The target is a bacterial bAvd-like domain-containing protein.

Target sequence: MSSGSIPTVYVQWETFLHWLLDRTEGFPKRLRFTLTSRIDNRALDVFERLVEARYSRDKINLLSAINRDLEILRLLLRIAHDRRALDHRAFDHATVQIDTTGRMIGGWLRQQRQRSNTR

Starting minibinder: PLPGETPGERRDRIYDELGPLARRKAYYAELLIEALDRGDPPEVIDAINDILLEIFAEDRRVMAS

A model of the two together, with the target as the first chain:
Amino acid sequence: MSSGSIPTVYVQWETFLHWLLDRTEGFPKRLRFTLTSRIDNRALDVFERLVEARYSRDKINLLSAINRDLEILRLLLRIAHDRRALDHRAFDHATVQIDTTGRMIGGWLRQQRQRSNTR
Amino acid sequence: PLPGETPGERRDRIYDELGPLARRKAYYAELLIEALDRGDPPEVIDAINDILLEIFAEDRRVMAS
């Protein structure tokens, strides 16, 4: 039984992360040390927190932090799109992938709260 | 990449192929959440996870094409 983790969210984010890093590699140089670095670092932070959440007793707090990071990423990618660093199709793809990840995180959070309530 | 395909044509093809996969992924992600909420048997959870893993593998194949 997959009671302690949802390994599919890890695979979802890893797949998205590879795509995202390929996209940000092509951002204009003037954005590299500001917008690009913030996007890359936030996405890597989500990845690290997903790994930590598998082994931590503090899963609810980690998953909640991931939700905040996903919202920040969505906003940063909107800025990248507005500045034409991402075309419309890439931005739409990223939005959909972040939304799907957020649904999986929400499911994991709900599972964790149920386990807390059934002690 | 396909023979004679421009970079722009490849980009459009890849996103055309990723779009339907993203819809399927979102659908089965919701089914997984609902099954977990109901407390469905491990067999149901595993079946949904297997479908999601196949979609992720297809995403990677499309991105590499």

None of these binders has been made or assayed, and all structures and binding effects are computed predictions.

The starting design is the current lead. Its E30 grazes target R103, and its M63 rests against target W19. What does E30R/M63Q do?

Prediction: The mutant is a far poorer predicted binder, with no reliable placement on the target. Arginine may repel target R103, and glutamine may suit the tryptophan less than methionine does, but the effects cannot be separated.

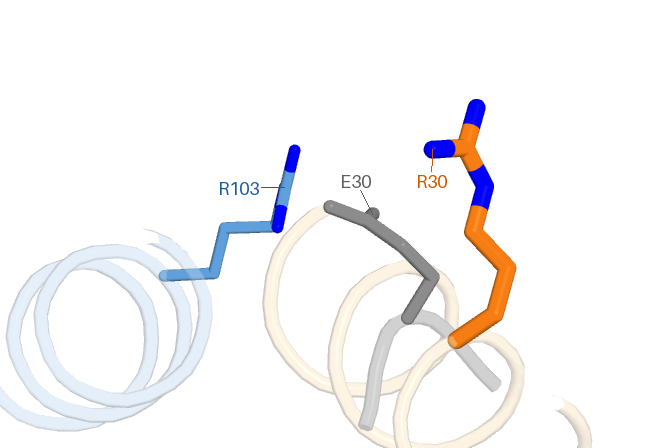
E30R overlaid on the lead's pose near target R103, with the old side chain gray, the new one orange and target residues blue. In every panel, a dashed line is a polar contact in that particular model; the text follows the consensus of the predictions, so the two can differ.

Binder P42, in helix 2, makes no lasting contact with the target. Does P42E matter?

Prediction: It is predicted to impair binding severely. Glutamate makes no lasting contact either, while binder D12 loses its backbone hydrogen bond to target R89 and other contacts shift. These distant changes do not readily explain the loss.

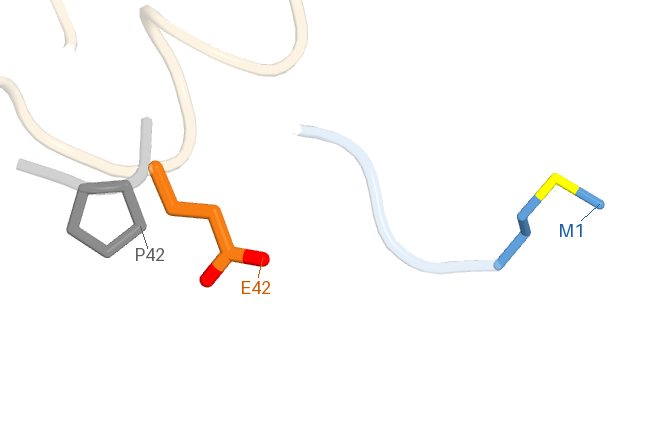
P42E, shown with target M1.

Binder D16 forms a salt bridge with target R89, and binder L52 lies against target T8. How does D16Y/L52V fare?

Prediction: This is a much poorer predicted binder, and its bound position is uncertain. The missing negative charge, the shorter hydrophobic side chain or both could be responsible.

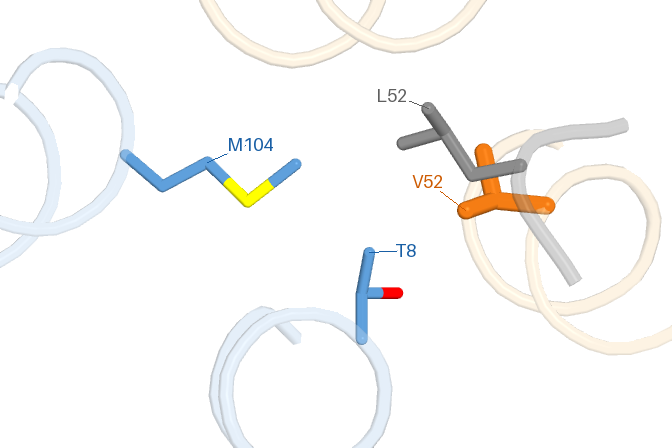
L52V beside target T8 and M104.

D16E/L32Q alters the same partner of target R89, along with a binder leucine that brushes target I6 and T8. What follows?

Prediction: The pair is predicted to impair binding greatly, and no dependable complex emerges. Glutamate keeps the charge, so its extra length or the polarity of glutamine may be the difficulty.

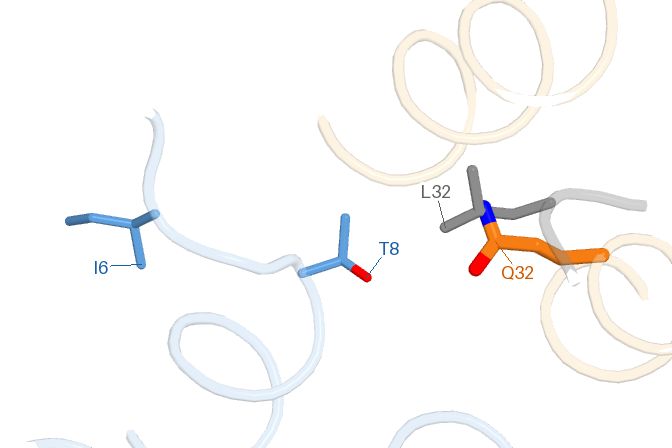
L32Q near target I6 and T8.

Binder R60 hydrogen-bonds to target T15. What happens in D16Y/R60H, which also replaces the aspartate paired with target R89?

Prediction: A far poorer predicted binder results, without a settled binding mode. Tyrosine cannot form the salt bridge and histidine may fall short of the threonine, though neither mutation is tested alone.

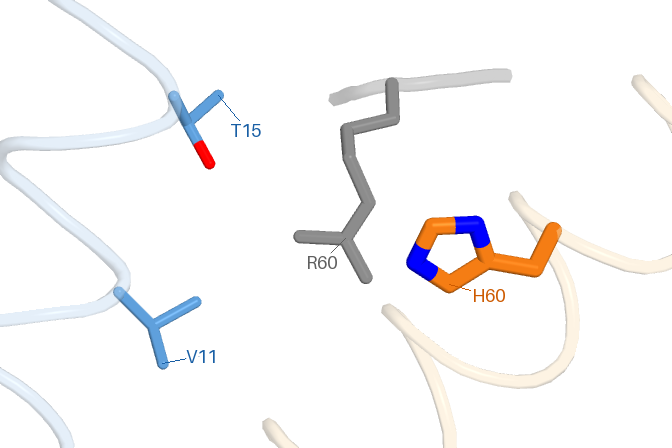
R60H overlaid on the lead's pose, with target V11 and T15.

Binder Y15 hydrogen-bonds to target W19 and nestles among target W19, R89, A90 and H93. What is the effect of Y15D?

Prediction: Predicted binding is about the same, and the mutation is not kept. Aspartate also hydrogen-bonds to target W19 and gains a salt bridge with target R23, but lies near the like-charged target D87, which loses its bridge to binder R11. The gains may offset these costs and the reduced packing.

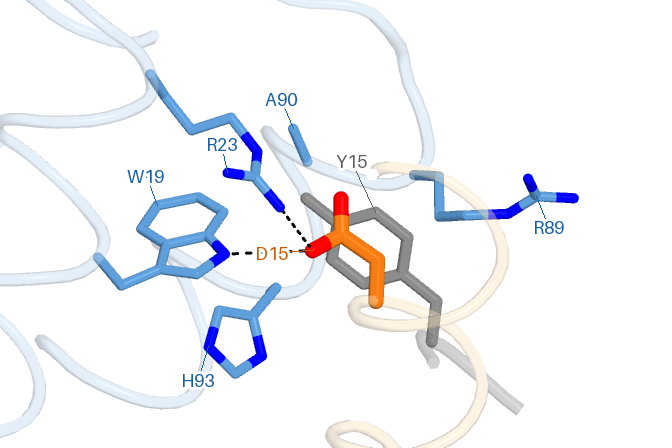
Y15D among target W19, R23, R89, A90 and H93.

Binder R11 pairs with the charge of target D87, while binder L52 contacts target T8. How does R11K/L52A compare with the current lead?

Prediction: It is a much poorer predicted binder and cannot be placed with confidence. Lysine keeps the charge but lacks arginine's forked tip, and alanine removes hydrophobic bulk, so either could contribute.

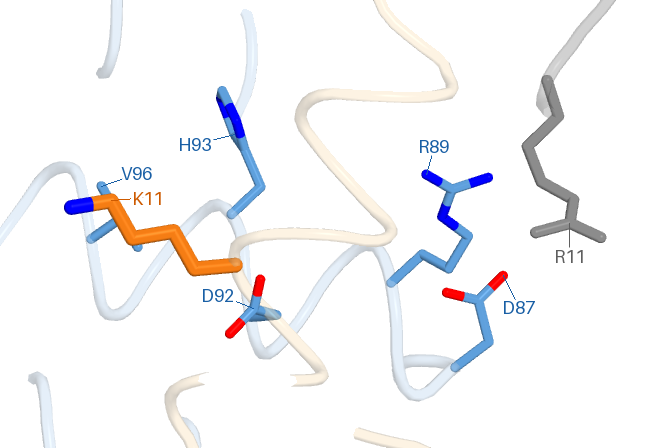
R11K overlaid on the lead's pose, with target D87, R89, D92, H93 and V96.

Binder D37 makes a salt bridge with target R110, and binder F56 covers target T8, V11 and Q12. What comes of D37E/F56L?

Prediction: The mutations are predicted to improve binding, and both enter the current lead. Glutamate keeps the bridge and also lies against target R110. Leucine still meets target V11 and Q12, and binder N49 now hydrogen-bonds to target T8. Longer reach at 37 or an easier fit at 56 could explain the gain.

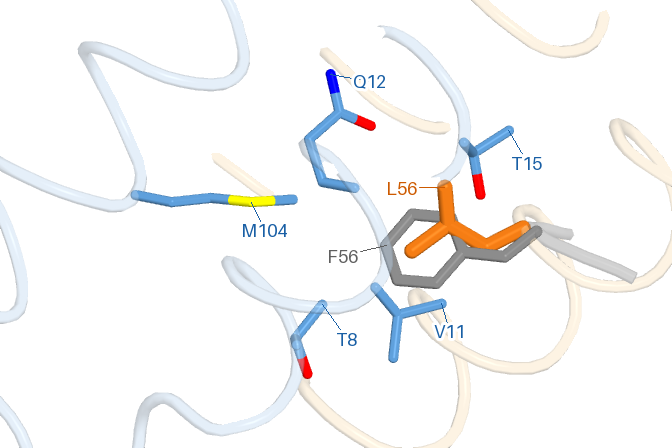
F56L with target T8, V11, Q12, T15 and M104.

In the current lead, binder I33 leans on target R103. What does I33V change?

Prediction: This mutant is a better predicted binder and becomes the current lead. Valine only skims target R103, G107 and R110, so added contact is not the explanation. Perhaps the smaller side chain lets helix 1 settle more comfortably.

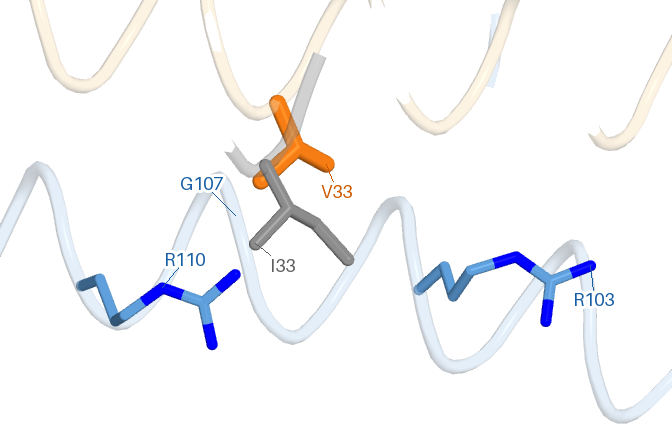
I33V facing target R103, G107 and R110.

Binder L36, in helix 1, makes only glancing contact with target Q111. How does L36E turn out?

Prediction: L36E is predicted to impair binding sharply, leaving no trustworthy bound arrangement. The light original contact does not account for this, though partly burying a charge could be costly.

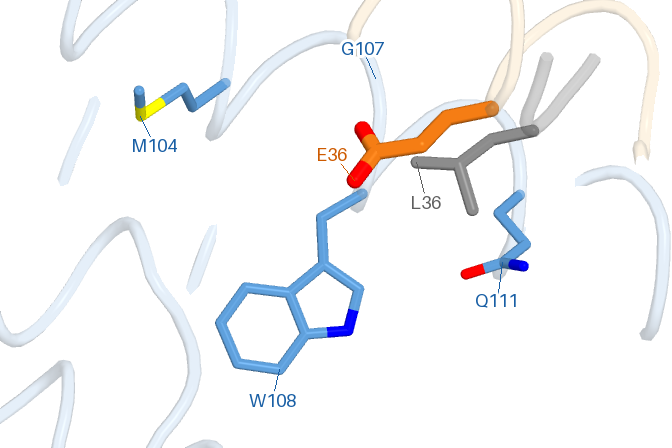
L36E overlaid on the lead's pose, with target M104, G107, W108 and Q111.

Binder D12 holds target R89 through a salt bridge and a backbone hydrogen bond. What happens with D12T?

Prediction: The mutant is a poorer predicted binder. Threonine hardly reaches target R89, and binder R11 now sits near the similarly charged target R23. Losing the acid's grip on the arginine is the likely cause.

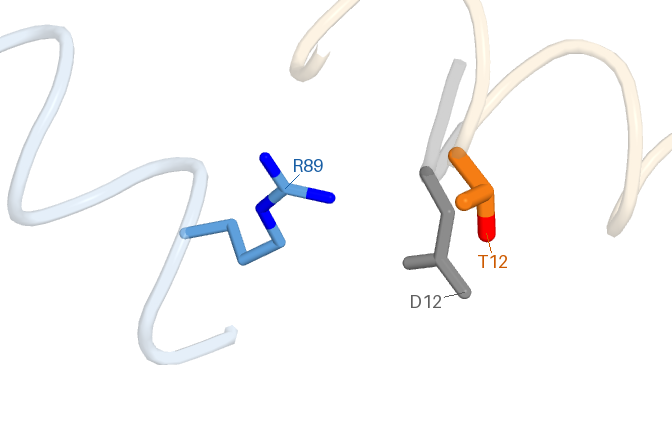
D12T next to target R89.

Binder A22, midway along helix 1, lightly touches target V96 and Q97. What does A22L do?

Prediction: It is predicted to impair binding. Leucine contacts both residues more fully, but its bulk may disturb how the rest of the helix sits.

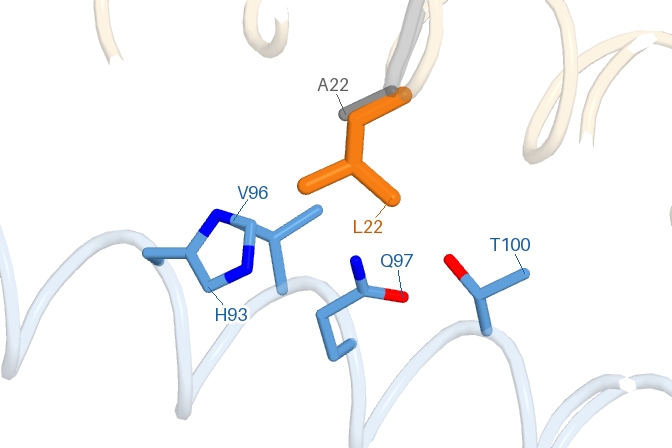
A22L with target H93, V96, Q97 and T100.

What about A22R, at the same alanine beside target V96 and Q97?

Prediction: Arginine gives a poorer predicted binder. It forms a salt bridge with target D92 and presses on target V96, but binder L18 loses contact with target H93. The new bridge apparently does not repay the disruption.

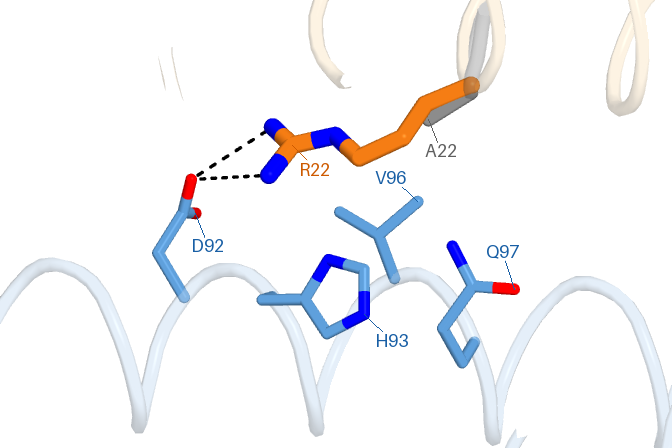
A22R with target D92, H93, V96 and Q97.

The ring of binder Y15 sits against target W19, R89, A90 and H93 in the current lead. How does Y15M compare?

Prediction: Predicted binding is essentially unchanged, and tyrosine stays. Methionine still contacts target W19, R89 and H93, although binder R11 and D12 lose their salt bridges. Together with Y15D, this suggests that the ring is dispensable.

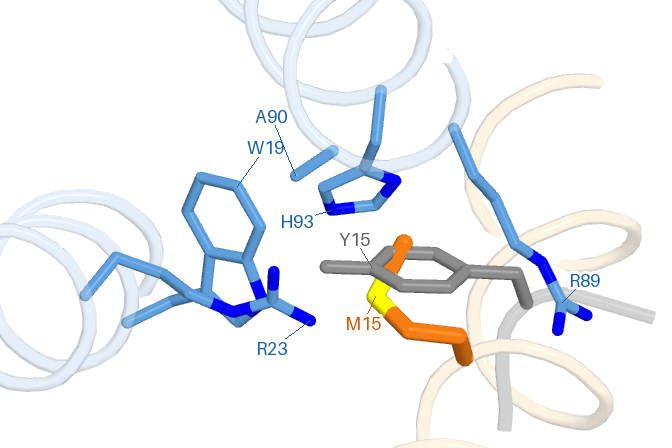
Y15M among target W19, R23, R89, A90 and H93.

Binder E30 lies just within reach of target R103. What is expected of E30Y?

Prediction: This is a far poorer predicted binder, for which no convincing complex is found. The glutamate may supply useful attraction to the arginine despite little direct contact, which would also fit the mutant containing E30R.

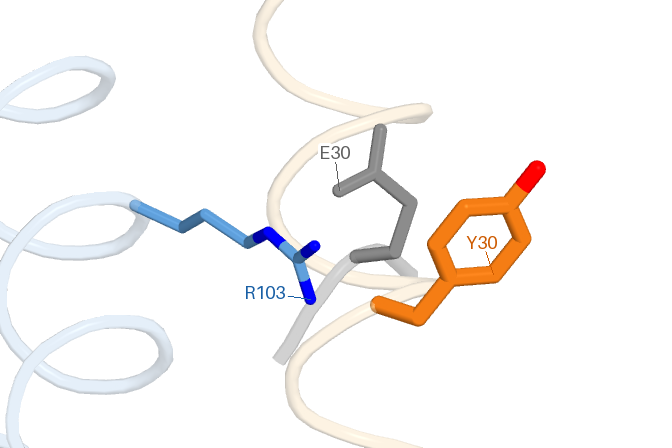
E30Y overlaid on the lead's pose near target R103.

Binder D16 bridges to target R89, and binder A29 sits against target M104. What does D16R/A29S bring?

Prediction: Together the mutations are predicted to impair binding heavily. Arginine finds no stable partner, while serine contacts and hydrogen-bonds to target R103. Charge reversal opposite target R89 is a plausible cause, but serine may share the blame.

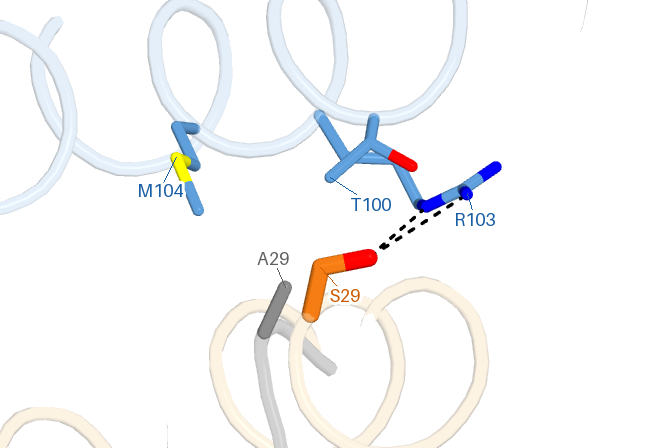
A29S with target T100, R103 and M104.

A22I places a branched side chain where the binder's alanine grazes target V96 and Q97. How does it fare?

Prediction: The result is a much poorer predicted binder. Isoleucine meets target V96 and binder L36 gains contact with target Q111, yet binder L18 parts from target H93. Leucine, arginine and isoleucine all point to limited room here.

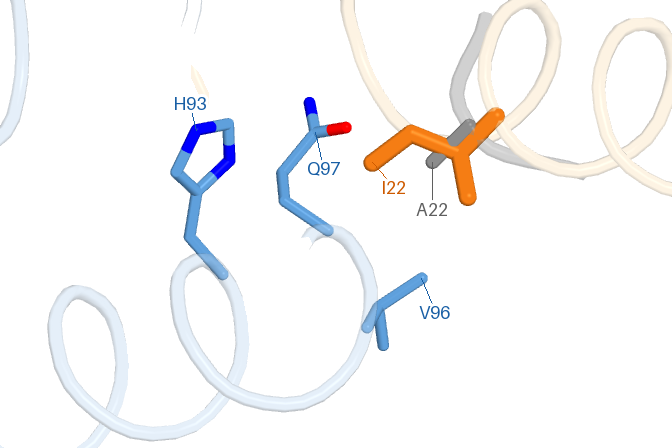
A22I with target H93, V96 and Q97.

Binder L18 rests on target H93. What follows from L18K?

Prediction: Lysine is predicted to impair binding greatly, and the binder's placement becomes unreliable. A charged side chain is probably a poor substitute for leucine's nonpolar surface against the histidine ring.

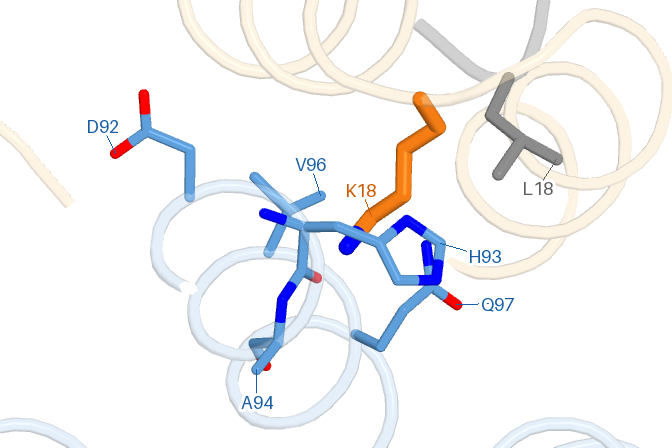
L18K overlaid on the lead's pose, with target D92, H93, A94, V96 and Q97.

Binder E30 skims target R103, while binder R60 lies along target T15 and hydrogen-bonds to it. What does E30Q/R60Q do?

Prediction: The mutant is a far poorer predicted binder with no well-defined bound position. Lost negative charge would fit the other mutants at binder position 30, and lost reach would fit the one containing R60H, but this pair isolates neither.

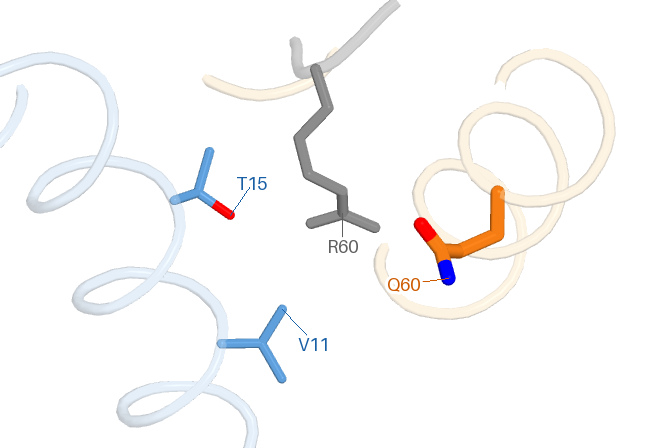
R60Q overlaid on the lead's pose, with target V11 and T15.

The best design overall carries I33V/D37E/F56L. It is a far better predicted binder than the start, with a confidently modelled interface.

Final sequence: PLPGETPGERRDRIYDELGPLARRKAYYAELLVEALERGDPPEVIDAINDILLEILAEDRRVMAS

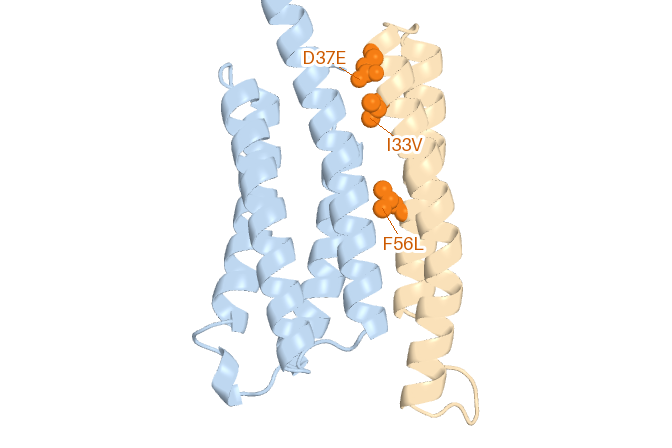
The final complex, with the target pale blue, the binder pale orange and the side chains changed by I33V/D37E/F56L as orange spheres.

Along binder helix 1, the predictions favor charges that complement the target: R11 for target D87, aspartates at 12 and 16 for target R89, and glutamates at 30 and 37 near target R103 and R110. Between them, binder L18 meets target H93, binder K25 hydrogen-bonds to target Q12 and Q97, and binder A29 fits against target M104. Binder positions 22 and 33 do best with compact alanine and valine, whereas 15 accepts tyrosine, methionine or aspartate.

On helix 2, the favored design sets leucines 52, 53 and 56 against the target surface around T8 and V11, and M63 against target W19. Binder N49 and R60 add hydrogen bonds to target T8 and T15, respectively. Support for these comes mainly from modelled contacts and paired mutations.

The predictions argue against enlarging binder A22, putting charge at binder L18 or L36, removing the acids facing the target's arginines, or swapping binder P42 for glutamate. Extra contacts alone do not ensure better predicted binding, and residues that scarcely meet this target can still matter.